# Supplementary Note: Stepwise Substitution of a Minibinder Against SsrA-Binding Protein

The target was SsrA-binding protein from the Terrabacteria group, possibly a single domain of it. This small protein partners with tmRNA in the rescue of stalled bacterial ribosomes.

Target sequence: MTMKIICSNKKASFEYFILEKYEAGIKLTGTEIKSIRAGKCNINDAYVIIKDNRPYILNMHIAKYDQGNIFNHDETRTRELLLHKHEAIKLATKVKLDGLALVATKAYFEGSLVKIEVALCRGKKLEDKREAIKEREFKRNVLKEVKYNNR

The site combined two surfaces. One was a long target helix, K124 to N150, with acidic residues (D128, E131, E135, E145) beside apolar ones (F138, V142, L143, V146). The other was a set of strands offering I18, K21, E23, K106, Y108 and E117, with S13, F14 and F17 close by and M3 in a loop. The binder was a 91-residue minibinder: its helix 1 and the end of helix 3 lay along the long target helix, while helix 2, the following loop and the start of helix 3 covered the strands.

Starting binder sequence: SEQLRRLMRRILRRLRRDFQRDMEALLEKYSPEGFLRYLQRFSYPSQPMEELLREVFEIHMHNFRAEKERLLRRYAERFRVVFEIFAEALQ

All structures were modelled, and every change in binding reported here reflects how a structure prediction model scored each variant's interface; nothing was measured. Each candidate was built on the template, meaning the best design up to that point.

## 1. E55->D/E67->Q

Should E55->D/E67->Q be made, recognition of the target was predicted to continue essentially unaltered, so the template was kept. Both positions lie on binder helix 3. E55 paired with target K21 and K106, near the like charge of E117, and D55 kept both pairings. Q67 gained firmer contact with target F17, which E67 had only grazed. Aspartate is shorter but still negative, which may be why the lysine pairings survived.

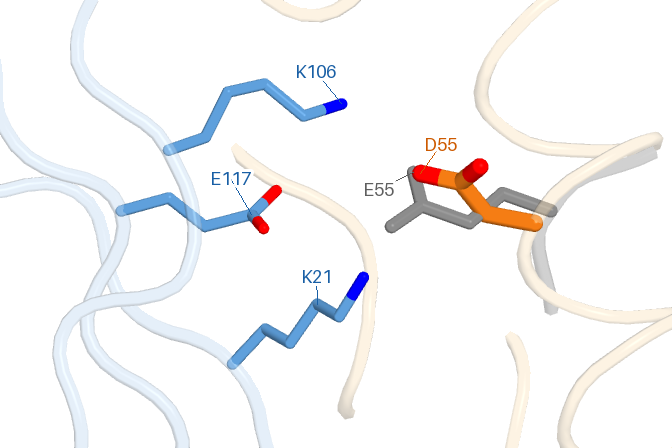
Close-up of E55->D near target K21, K106 and E117, with the old side chain in gray, the new one in orange and the target's residues in blue. Dashes in these pictures mark polar contacts in a single prediction; the text goes by what most predictions agree on, which may be fewer bonds.

## 2. I11->V/R78->Y

The I11->V/R78->Y variant was predicted to bind the target about as tightly as the template, which stayed in place. On helix 1, I11 had rested against target E145, and the smaller V11 made only marginal contact there. On helix 3, R78 had formed a salt bridge with target E135 while lying over F138. Y78 lost the charge pairing but still covered both residues, and its aromatic surface may have offset that loss.

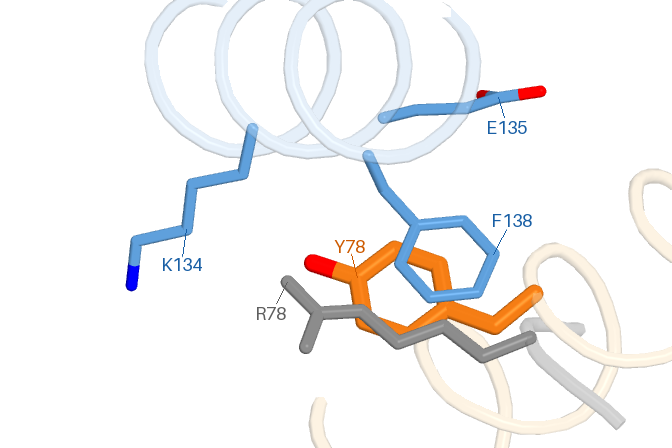
Close-up of R78->Y near target K134, E135 and F138.

## 3. R14->Q/E55->D

The R14->Q/E55->D variant would probably bind as strongly as the template, which was not replaced. R14, on helix 1, had formed a salt bridge with target E145; Q14 made no lasting contact, and neighboring I11 also lost its hold on E145. On helix 3, D55 kept its pairing with target K106 but not with K21. The unchanged prediction suggests that neither lost salt bridge was essential.

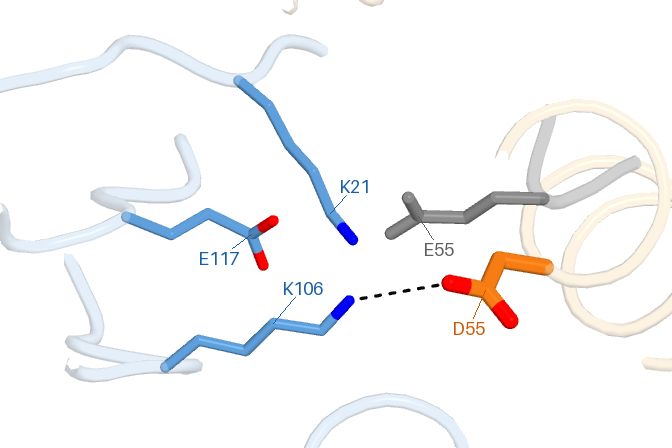
Close-up of E55->D near target K21, K106 and E117.

## 4. I59->L/R70->Q

With I59->L/R70->Q applied, binding to the target was presumably maintained, and the template stood. Both residues are on helix 3. I59 had only brushed target K21, whereas L59 settled against I18. R70 had paired with target D128 and lain along F17 and K124; Q70, which has no charge, lost those contacts and rested against E131. The new apolar contact at I18 may have offset the lost pairing, though the two effects were not separated.

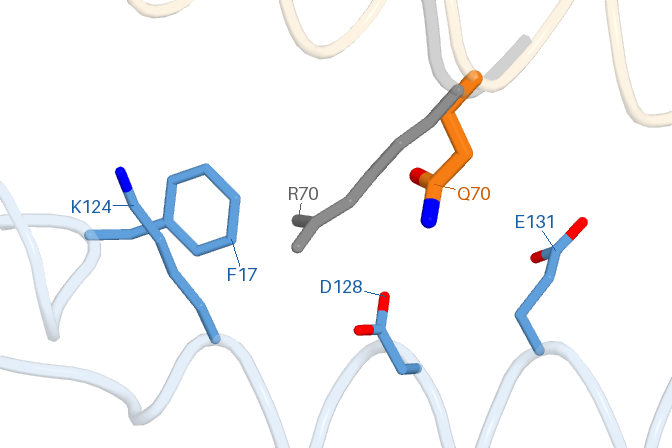
Close-up of R70->Q near target F17, K124, D128 and E131.

## 5. L4->K/R14->M

L4->K/R14->M was expected to leave binding as it was, and the template was retained. Both positions are on helix 1. L4 had lightly met target V146, N149 and N150 near the end of the long helix; K4 formed a hydrogen bond with N150, a plausible match between polar groups. M14 gave up the salt bridge to target E145 and only skimmed F138, while I11 again lost its contact with E145.

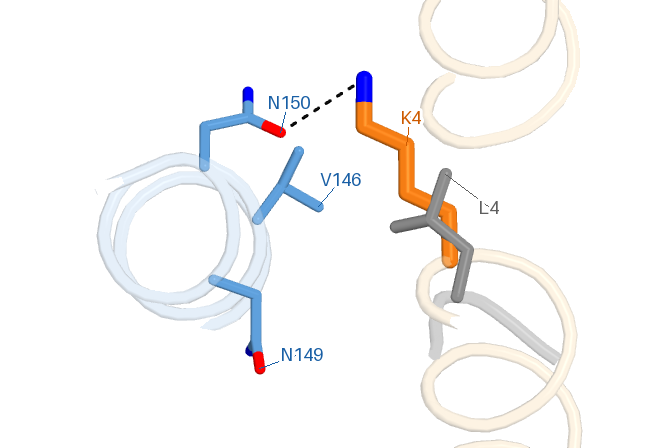
Close-up of L4->K near target V146, N149 and N150.

## 6. Y38->V/R70->L

Should Y38->V/R70->L be made, recognition of the target was predicted to continue much as before, and the template was carried on unchanged. On helix 2, the side chain of Y38 had hydrogen-bonded to the backbone of target I18; valine cannot do this, and V38 made no stable contact. On helix 3, L70 lost the salt bridge to target D128 and lay against E127 and E131 instead. The contacts do not explain why these losses went without a predicted cost.

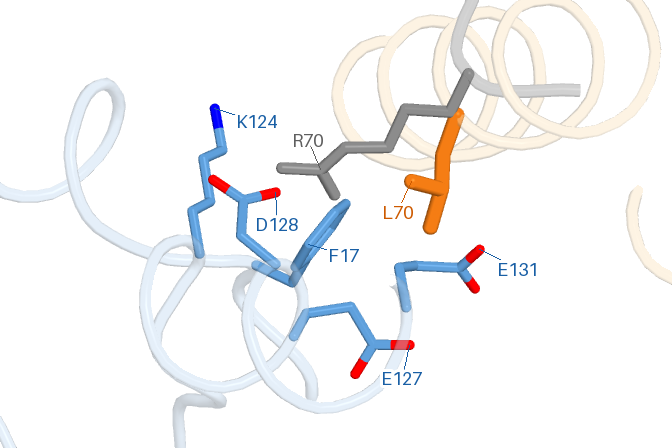
Close-up of R70->L near target F17, K124, E127, D128 and E131.

## 7. R41->N/E67->D

The R41->N/E67->D variant was predicted to bind the target about as tightly as the template, which remained the reference. R41, on helix 2, had lain against target E20 and shared a backbone-to-backbone hydrogen bond with K21. N41 kept both contacts, and the second does not depend on the side chain, which may account for the tolerance. On helix 3, D67 grazed target F17 just as E67 had.

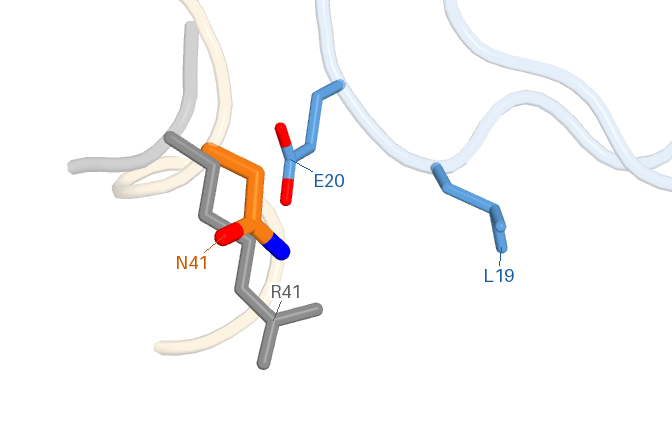
Close-up of R41->N near target L19 and E20.

## 8. R14->E/R41->Q

The R14->E/R41->Q variant would probably bind as strongly as the template, which was kept. On helix 1, E14 replaced a positive partner of target E145 with a negative residue; it made no stable contact, and I11 lost its own. On helix 2, Q41 kept the backbone hydrogen bond with target K21 but no longer lay against E20. That retained backbone bond may have helped, but the contacts do not fully explain the result.

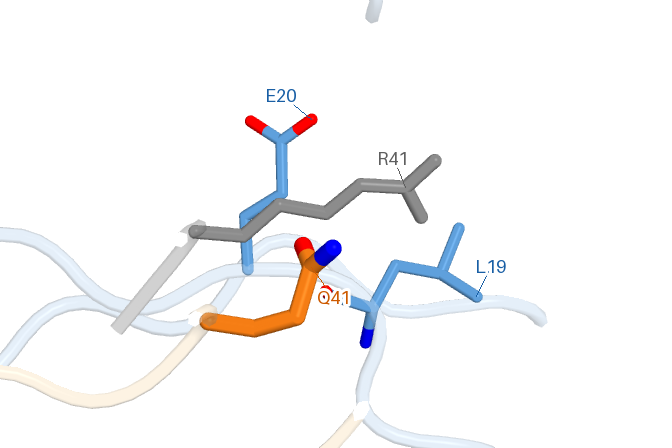
Close-up of R41->Q near target L19 and E20.

## 9. F42->D/P45->M

With F42->D/P45->M applied, binding to the target was presumably reduced, and the template was kept. F42, on helix 2, had covered target I18 and K21. D42 formed a salt bridge with K21 but came close to the like charge of E117. In the following loop, M45 only skimmed target M3. The modelled pose shifted, and Y38, R41 and Y44 each lost a contact. Replacing an apolar ring with a charged group beside I18 is a likely contributor, although P45->M was not tested separately.

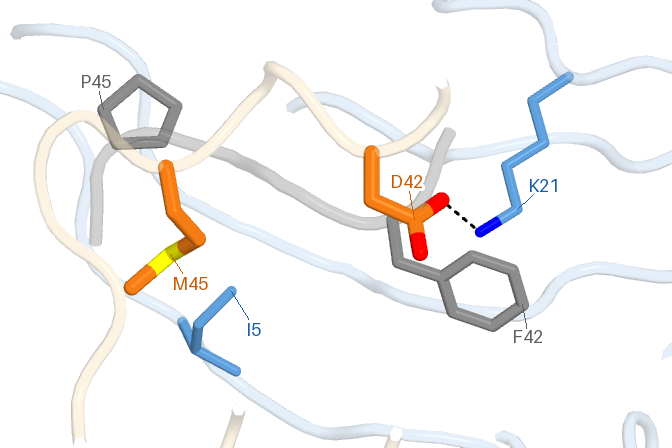
Close-up of F42->D/P45->M near target I5 and K21, with the old binder laid onto the new pose.

## 10. F42->M/S43->T

F42->M/S43->T was expected to improve binding by a large margin, and this candidate became the new template. On helix 2, M42 still covered target I18 and K21 and also reached E20. T43, at the start of the loop, lightly touched K21, where S43 had made no stable contact. R41 gained a hydrogen bond to the backbone of target L19, and Y44 gained contacts with M3 and Y108. Methionine is apolar and flexible, which may suit this mixed surface, but the share owed to each substitution is unknown.

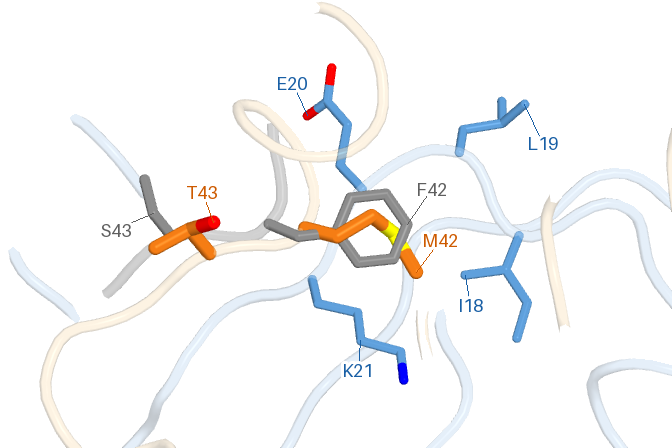
Close-up of F42->M/S43->T near target I18, L19, E20 and K21.

## 11. R14->K/H62->Q

Should R14->K/H62->Q be made, recognition of the target was predicted to improve, and the pair was carried forward into the template. On helix 1, K14 did not keep the salt bridge to target E145, and I11 lost its contact there. On helix 3, H62 had hydrogen-bonded to the S13 backbone and to K124 while resting on F14. Q62 gave up K124 but kept a hydrogen bond to S13 and lay against both S13 and F14. Glutamine's polar end may suit S13, though the two substitutions were not separated.

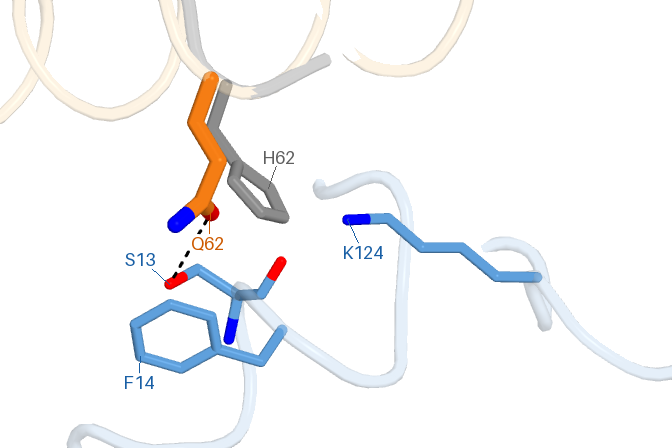
Close-up of H62->Q near target S13, F14 and K124.

## 12. S46->G/I85->A

The S46->G/I85->A variant was predicted to bind the target about as tightly as the template, which was left as it was. S46, in the loop, had hydrogen-bonded to target E23 and E110; glycine has no side chain to do so. Near the end of helix 3, I85 had rested on target V142 and L143, which the smaller A85 only grazed. L4 and V81 gained contacts with target N149 and F138, which may have compensated in part.

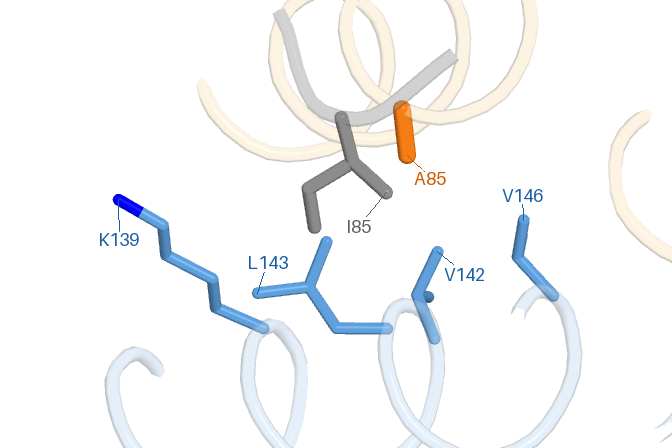
Close-up of I85->A near target K139, V142, L143 and V146.

## 13. Q62->R/R74->Y

The Q62->R/R74->Y variant was predicted to bind less strongly than the template, which was retained. Both positions are on helix 3. R62 kept its hydrogen bond to target S13 and its contact with F14. R74 had formed a salt bridge with target E131, which the uncharged Y74 merely grazed, and R78 lost its pairing with E135. Weaker charge complementarity with the acidic helix is a reasonable inference, but neither substitution was isolated.

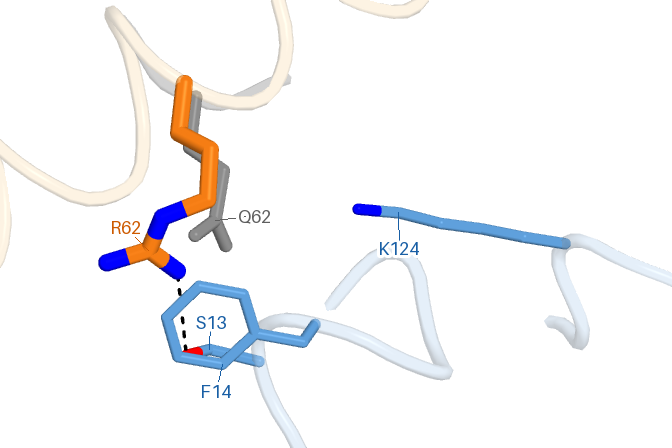
Close-up of Q62->R near target S13, F14 and K124.

## 14. I11->M/I85->A

With I11->M/I85->A applied, binding to the target was presumably maintained, and the template did not change. On helix 1, the longer M11 lay against target V142 and E145, which I11 had only skimmed. On helix 3, A85 again reduced the contact with V142 and L143, while V81 moved onto F138 and V142. The added apolar reach of M11 may have balanced the smaller A85.

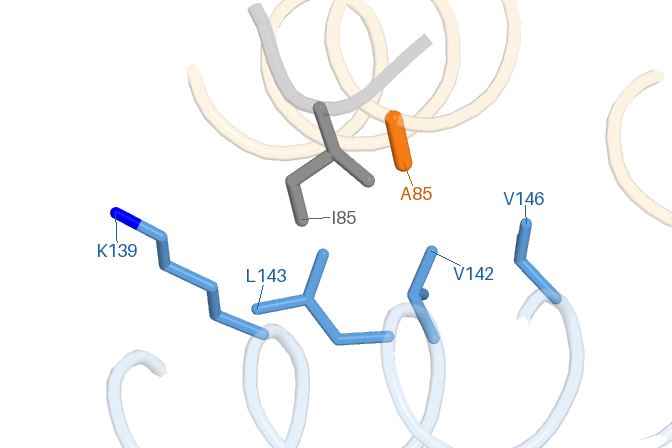
Close-up of I85->A near target K139, V142, L143 and V146.

## 15. Q47->F/F86->W

Q47->F/F86->W was expected to leave binding as it was, and the template stood. In the loop, Q47 had rested on target M3, and F47 covered both M3 and K106. At the end of helix 3, F86 had lain against target V146; the bulkier W86 lost that contact, which I85 took up. The gain at one end may have offset the loss at the other.

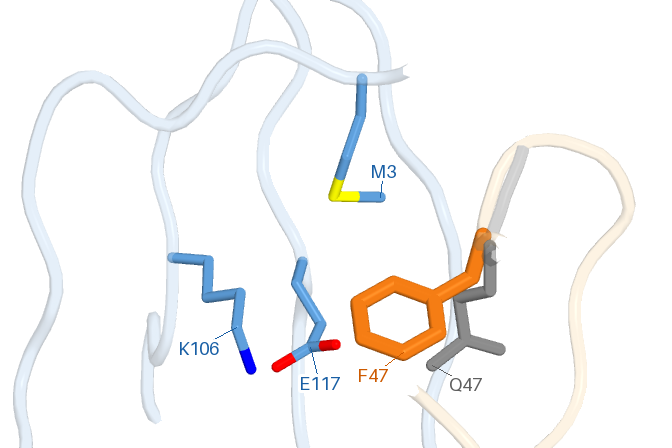
Close-up of Q47->F near target M3, K106 and E117.

## The best design and what the target favors

The best design overall was the template set by candidate 11, carrying R14->K, F42->M, S43->T and H62->Q. It was predicted to bind far better than the starting binder, with a confidently modelled interface.

Final binder sequence: SEQLRRLMRRILRKLRRDFQRDMEALLEKYSPEGFLRYLQRMTYPSQPMEELLREVFEIHMQNFRAEKERLLRRYAERFRVVFEIFAEALQ

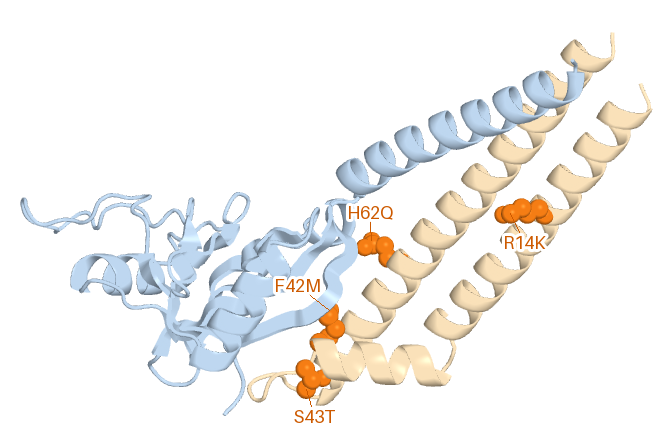
The whole final complex, with the target in pale blue, the binder in pale orange and the side chains that differ from the start as orange spheres.

The predictions favored an apolar, flexible residue at position 42, against target I18, E20 and K21; the aspartate variant fared worse, though each result came with a second substitution. Glutamine at 62, facing S13 and F14, belonged to an improved pair, as did lysine at 14. Position 14 also tolerated Q, M and E, so its salt bridge to E145 appears dispensable.

Along the acidic target helix, the predictions favored keeping arginine at 74, opposite E131, with the caveat that its loss was tested only alongside Q62->R. Position 78 accepted tyrosine in place of arginine, and position 70 accepted Q or L. An acidic residue at 55 suited K21 and K106, and aspartate served there as well as glutamate. Position 41 tolerated N and Q, in keeping with its backbone bond to K21.

Apolar contacts from L7, L15, V82 and I85 lined F138, V142, L143 and V146, while Y44 bridged M3, Y108 and E117. Of these, only I85 was varied, and alanine was tolerated there in both pairs tried. What the predictions advise against is a negative charge at 42 and, more tentatively, giving up the positive charge at 74.